Biochemist: The target is a DUF4878 domain-containing protein from Nocardia, possibly just one domain of it.

Target sequence: MAVVSGCSNSPALLPDSPERAVRDHIAAAGAGDVATLRRLACGNLAEQMAVRSDEQVRTAFNRFYEPKPDKFSASAPTGDSVSVLGFYTGVTDLDIAFDTEQHGRWQVCEVRKGNGVFGPRPGPFP

Starting minibinder: NTDVLRNLFKNTVENINKEKLSDKEKQQMKDLARDLVKEAIKLARKGKLTEKNADKAADRVYKKSGLTSLYIEMFLKKLGKVAAKRYRDSQQ

Predicted structure:
């Protein structure tokens, strides 16, 4: 029995692709929808959110996607994992990398923002 | 001299290996990085390794590959920009 504010519990509304999971995650961050952020998370990202209050999670993501990436590219799958890169029109020094995994539907397991292979990519949490 | 560009290639290969990408995608990126760094070295030896010319070289390398991959296109444009900047900084 699951209750998700503002969302259907239907399997058809859960992310059915890596890019959809990334877009839903970013939308939840922009809306301050921490319940959805937790539901869509896996791996290290979920672990980092689990030890934090809703307010701490909301604050960590509030500015992380400003500006929002406007282009996405998904890698070929490696098992149940897909890397999704986000890019910004007219900006070559910034990208954002998402690790996604399929656990029935797709979830976001890690996110780092940086400059691809040319510099560090820190996540939203210290 | 062009040693900074060869070092950039070595470091780029090491960093590509750390990405969560398929082995095929990693190899494609490494092969194209080699091609772009070769172009950058030619430009540097002619005194023409500017950001503009490096960007044009990245476009040529990407177009010649026949690939339709935003990953690889953006990676090559970033590599070209980094190559031009590091070469310029090394000439001080």
């Amino acid at each position: 029995m699951a209750v998700v504010s503002g969302c259907s519990n239907s399997p058809a509304l859960l992310p059915d692709s890596p890019e959809r999971a990334v877009r839903d995650h970013i939308a939840a961050a922009g809306a301050g929808d921490v319940a959805t952020l937790r539901r869509l998370a896996c791996g290290n990202l979920a672990e980092q959110m689990a030890v934090r209050s809703d307010e701490q999670v909301r604050t960590a993501f509030n500015r992380f996607y400003e500006p929002k990436p406007d282009k996405f590219s998904a890698s070929a799958p490696t098992g149940d994992s897909v890397s999704v890169l986000g890019f910004y029109t007219g900006v070559t020094d910034l990208d954002i990398a998402f690790d996604t995994e399929q656990h029935g539907r797709w979830q976001v397991c890690e996110v780092r923002k940086g400059n691809g292979v040319f510099g560090p990519r820190p996540g939203p949490f210290p | 001299n062009t040693d900074v560009l060869r070092n950039l290639f070595k470091n780029t290969v090491e960093n590509i290996n750390k990405e969560k990408l398929s082995d095929k995608e990693k190899q494609q990126m490494k092969d194209l990085a080699r091609d772009l760094v070769k172009e950058a070295i030619k430009l540097a030896r002619k005194g023409k390794l500017t950001e503009k010319n490096a960007d044009k070289a990245a476009d040529r390398v990407y177009k010649k590959s026949g690939l339709t991959s935003l990953y690889i296109e953006m990676f090559l444009k970033k590599l070209g920009k980094v190559a031009a900047k590091r070469y310029r900084d090394s000439q001080q």

Structural biologist: Every structure and binding change here comes from a model's prediction for that variant, not from measurement.

Biochemist: The first design changes Y to V at position 71 and K to S at position 78, in the binder's fourth helix.

Structural biologist: Y71 lies against the target's S73, A74, S75 and L85 and hydrogen-bonds to S83. K78 touches the target's T92 and F118 and forms a salt bridge with D95. The design comes out behind in the prediction, with no reliable placement. Both replacements are probably too short for those contacts.

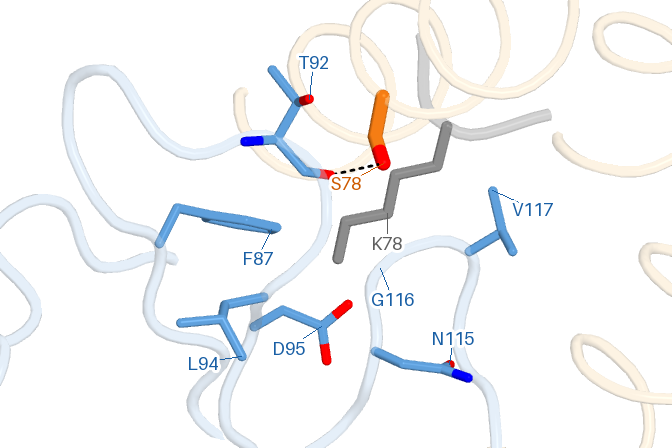
K to S at position 78 near the target's T92 and D95, with old side chain gray, new orange and target blue. In every panel, a dashed line is a polar contact in that particular model; the text counts only contacts that most of the models share.

Biochemist: What about E to A at position 25 with L to Y at position 70?

Structural biologist: E25, in the second helix, touches the target's S75 and hydrogen-bonds to the A76 backbone; L70 rests on the target's K71 and S73. Binding becomes far less likely by the model, which cannot settle on a pose. The missing hydrogen bond or the added bulk could be responsible.

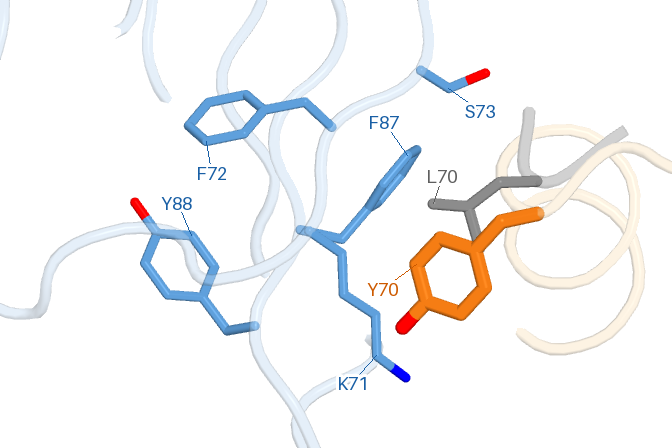
L to Y at position 70, overlaid on the earlier pose near the target's K71 and S73.

Biochemist: And E to A at position 25, F to M at position 75 and K to D at position 78?

Structural biologist: Besides the E25 and K78 contacts, this involves F75, which sits against the target's V117 and F118. The modelled interaction gets much weaker, and the pose is uncertain. Aspartate may repel the target's D95, though the edits aren't separated.

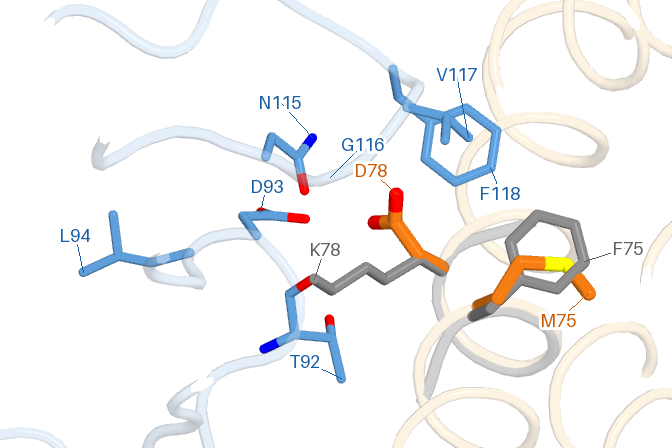
K to D at position 78 and F to M at position 75, overlaid near the target's T92, V117 and F118.

Biochemist: M to K at position 74, alone?

Structural biologist: M74 leans on the target's F87. The design falls behind in the prediction, without a dependable pose. In this setting, a charge may suit that aromatic surface less than methionine does.

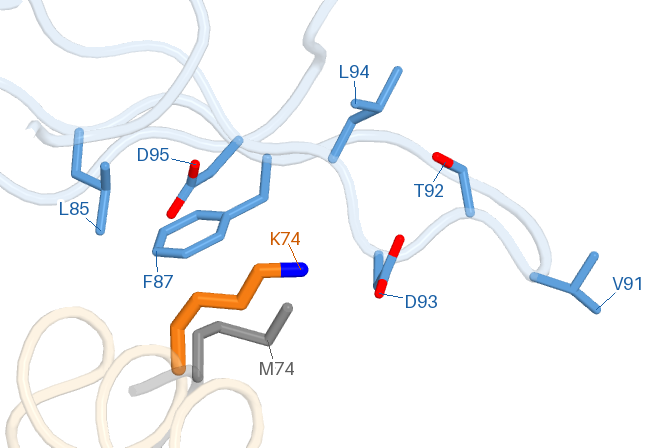
M to K at position 74 near the target's L85 and F87.

Biochemist: I to L at position 16, with Y to I at position 71?

Structural biologist: I16, in the first helix, grazes the target's V117, while Y71 covers the patch around the target's L85. This comes out far behind in the prediction, with no convincing placement. I suspect the loss of tyrosine's ring and hydroxyl.

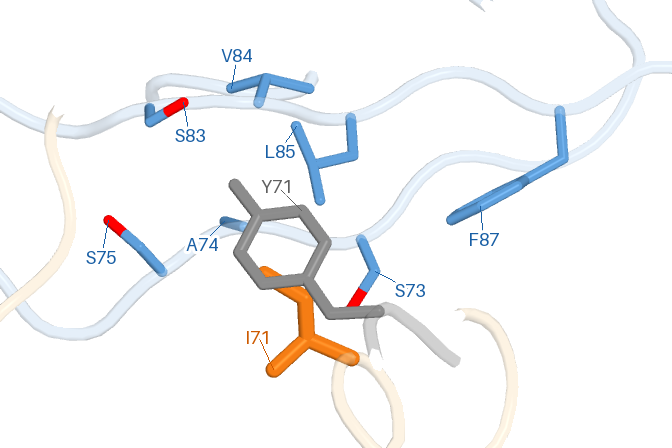
Y to I at position 71 near the target's S73, S83 and L85.

Biochemist: K to R at position 20, M to K at position 74 and K to H at position 78?

Structural biologist: K20, in a binder loop, pairs with the target's D99; M74 touches the target's F87, and K78 its D95. The modelled interaction gets stronger, making this the baseline. R20 hydrogen-bonds to the target's S81 and forms a salt bridge with E101. K74 meets the target's S73 and F87, while H78 fits against F87 and V117 and hydrogen-bonds to D95. The binder's E19 gains a hydrogen bond to the target's S83, and E25 loses its hold. Since K74 alone did worse, the gain probably needs one or both other edits.

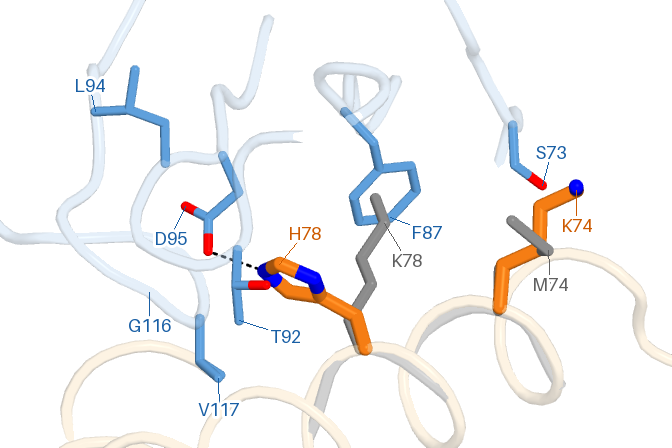
K to H at position 78 and M to K at position 74, overlaid on the new pose near the target's F87 and D95.

Biochemist: K to E at position 18, plus Y to H at position 71?

Structural biologist: K18 only brushes the target's R112 and P120; Y71 still spans the target's S73 to L85 patch. By the model, binding is much less likely. E18 makes no lasting contact, and H71 hydrogen-bonds to the target's S73 but misses S83 and L85. The smaller ring seems to lack reach.

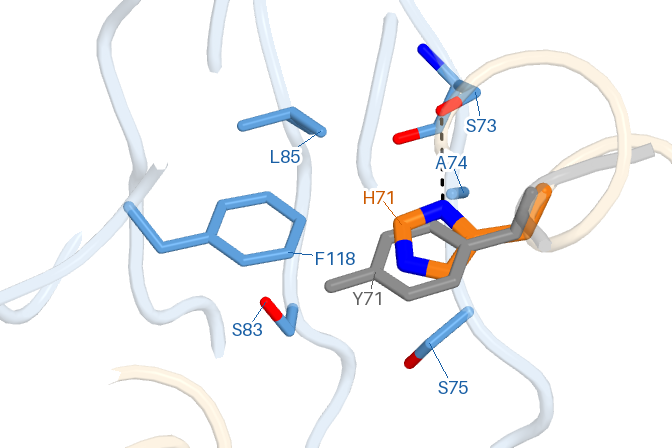
Y to H at position 71 near the target's S73, S83 and L85.

Biochemist: S to E at position 22?

Structural biologist: This loop serine hydrogen-bonds through its backbone to the target's T78. The modelled interaction weakens. E22 keeps that bond and adds contact with T78, so the contacts don't explain the drop.

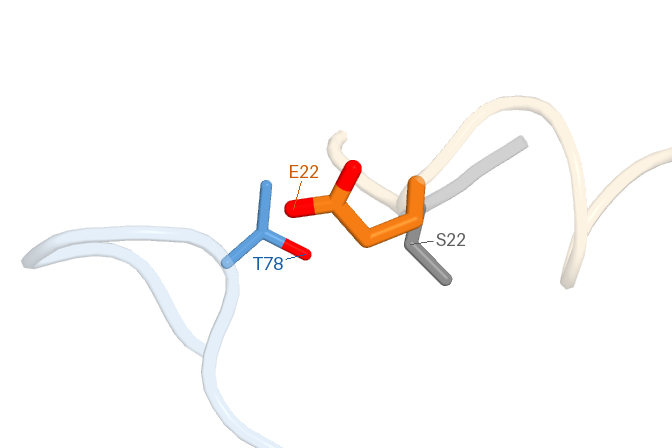
S to E at position 22 beside the target's T78.

Biochemist: E to W at position 25 and Y to L at position 71?

Structural biologist: E25 now just skims the target's S75 and A76, beside the patch Y71 covers. The prediction puts this far behind and leaves its placement unresolved. Leucine cannot hydrogen-bond to the target's S83, and tryptophan may add crowding.

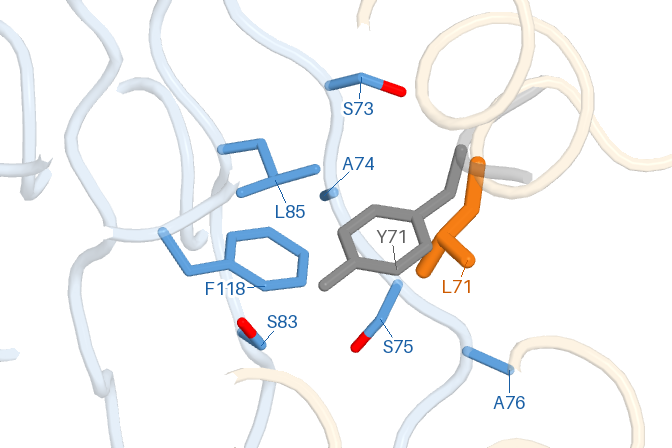
Y to L at position 71, overlaid near the target's S75, S83 and L85.

Biochemist: L to D at position 70?

Structural biologist: L70 makes only glancing contact with the target's S73. The design comes out ahead in the prediction and becomes the baseline. D70 hydrogen-bonds to S73, and R20 gains a salt bridge with the target's D99. A small acceptor plausibly suits a serine hydroxyl better than leucine does.

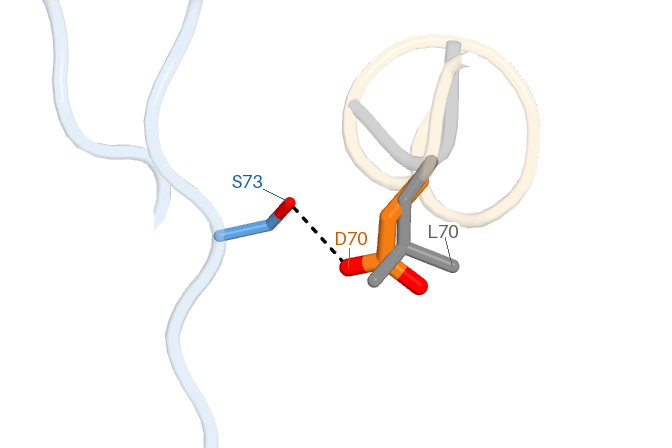
L to D at position 70 beside the target's S73.

Biochemist: R to K at position 20, D to H at position 70 and H to K at position 78?

Structural biologist: R20 pairs with the target's D99 and E101, D70 bonds to its S73, and H78 to its D95. The modelled interaction becomes much weaker. K20 keeps the E101 salt bridge but not the D99 one, H70 bonds to S73 through its backbone, and K78 leaves D95 for the target's backbone at V91, T92 and L94. Any of these shifts could contribute.

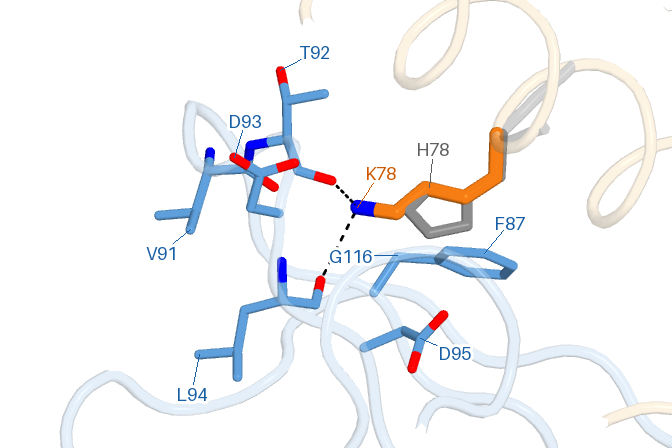
H to K at position 78 near the target's T92, L94 and D95.

Biochemist: N to Q at position 15, with L to R at position 21?

Structural biologist: N15, in the first helix, hydrogen-bonds to the target's V117 backbone and touches F118. The loop's L21 lightly meets the target's S75, T78 and S83. Binding is far less likely by the model. R21 stays peripheral, while Q15 moves to the target's P120 and neighboring contacts disappear, perhaps loosening the hold around F118.

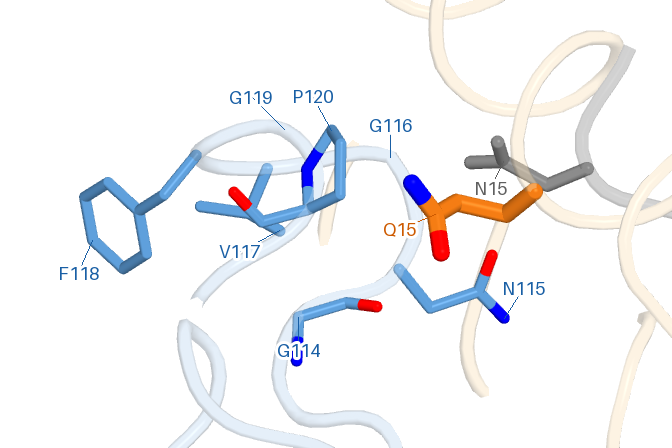
N to Q at position 15 near the target's V117, F118 and P120.

Biochemist: K to N at position 81?

Structural biologist: K81, in the fourth helix, hardly reaches the target's T92. The design lands far behind in the prediction, with no trustworthy pose. So slight a contact doesn't account for that.

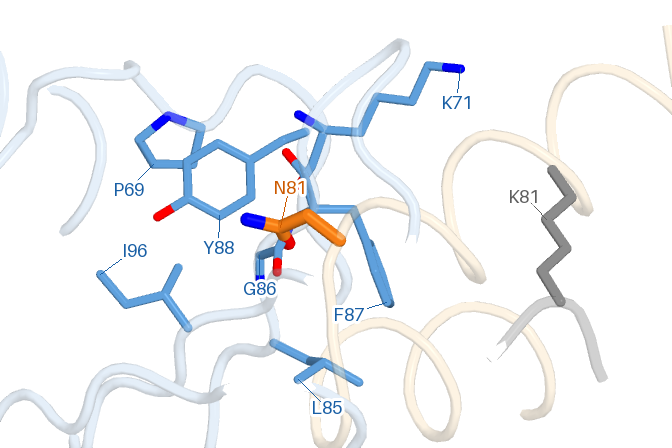
K to N at position 81, overlaid on the earlier pose with the target's F87 and Y88.

Biochemist: S to N at position 22 and Y to A at position 71?

Structural biologist: S22 bonds to the target's T78, and Y71 to its S73 and S83. The modelled interaction weakens sharply, and no clear pose emerges. Alanine probably leaves tyrosine's patch uncovered, though N22 may contribute.

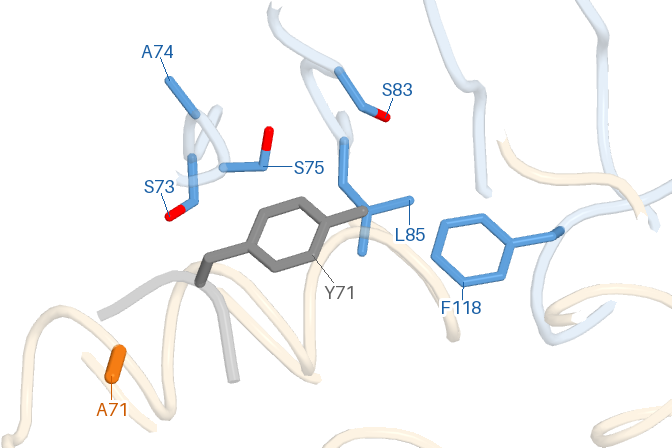
Y to A at position 71, overlaid near the target's S83 and L85.

Biochemist: Y to Q at position 71, by itself?

Structural biologist: The tyrosine combines packing against the target's L85 with its bond to S83. With glutamine, the model finds binding much less likely and the placement doubtful. Hydrogen-bonding ability alone apparently cannot replace the ring.

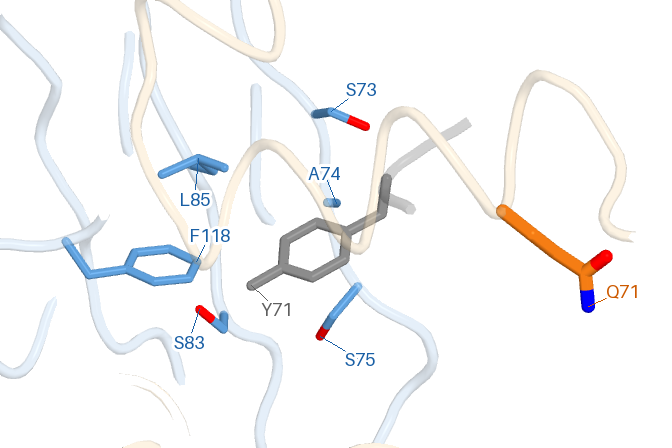
Y to Q at position 71, overlaid near the target's S73, S83 and L85.

Biochemist: L to V at position 79?

Structural biologist: L79, in the fourth helix, is only in marginal contact with the target's V117. The prediction comes out about level, so the baseline stays. V79 nestles against V117, while R20 loses its salt bridge with the target's D99. Either hydrophobic residue seems acceptable.

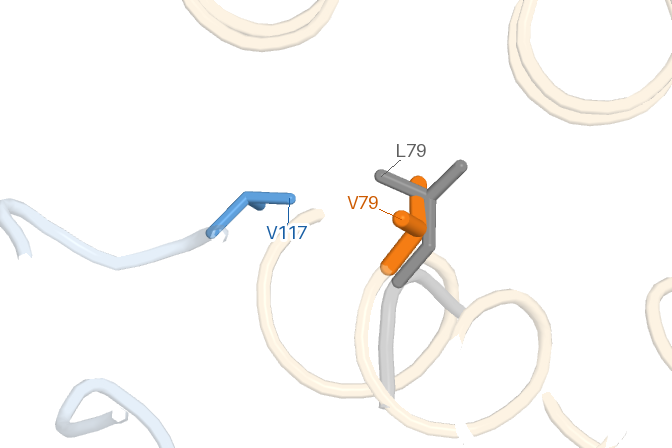
L to V at position 79 beside the target's V117.

Biochemist: F to H at position 9 and N to W at position 15?

Structural biologist: F9, in the first helix, has no persistent target contact; N15 meets the target's V117 backbone and F118. The modelled interaction strengthens, and this becomes the baseline. H9 also stays clear, while W15 gives up the hydrogen bond and lies against the target's L85 and F118. Its broad ring covering those hydrophobic residues is the likelier cause, though it isn't tested alone.

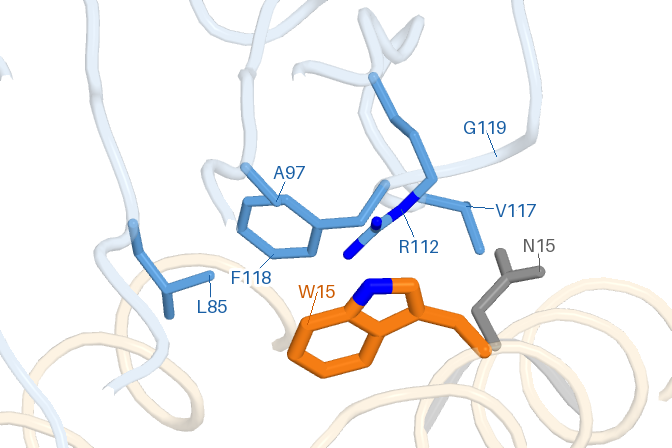
N to W at position 15 near the target's L85 and F118.

Biochemist: Y to N at position 71?

Structural biologist: Y71 still contacts the target's A74, S75 and L85 and bonds to S73 and S83. Asparagine comes out far behind in the prediction, without a credible pose. It is probably too short to span that surface.

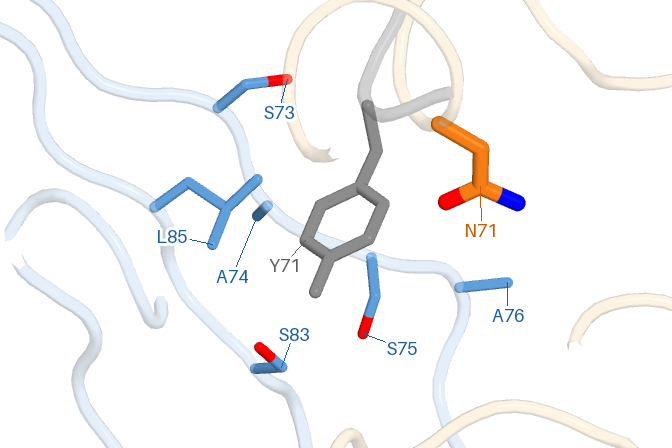
Y to N at position 71, overlaid near the target's S75, S83 and L85.

Biochemist: Which design is best overall?

Structural biologist: The one carrying H9, W15, R20, D70, K74 and H78. It is far ahead of the start in the prediction, with a confidently modelled interface.

Final sequence: NTDVLRNLHKNTVEWINKERLSDKEKQQMKDLARDLVKEAIKLARKGKLTEKNADKAADRVYKKSGLTSDYIEKFLKHLGKVAAKRYRDSQQ

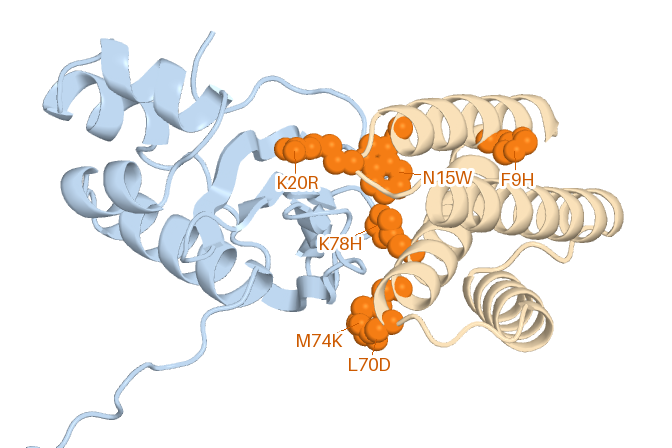
The final complex, with target pale blue, binder pale orange and side chains that differ from the start as orange spheres.

Biochemist: What does this target want from a binder?

Structural biologist: The predictions favor tyrosine at binder position 71 above all, covering the target's strands and bonding to S83. They also favor a small acceptor at 70 for the target's S73. With less certainty, because these edits came in groups, they favor a large aromatic at 15 against the target's L85 and F118, arginine at 20 by its D99 and E101, and histidine at 78 between its F87 and D95. The binder's E19 and K85 add salt bridges to the target's R112 and D93. The predictions argue against smaller or aliphatic residues at 71, glutamate at 22, asparagine at 81, and lysine at 74 without its accompanying edits.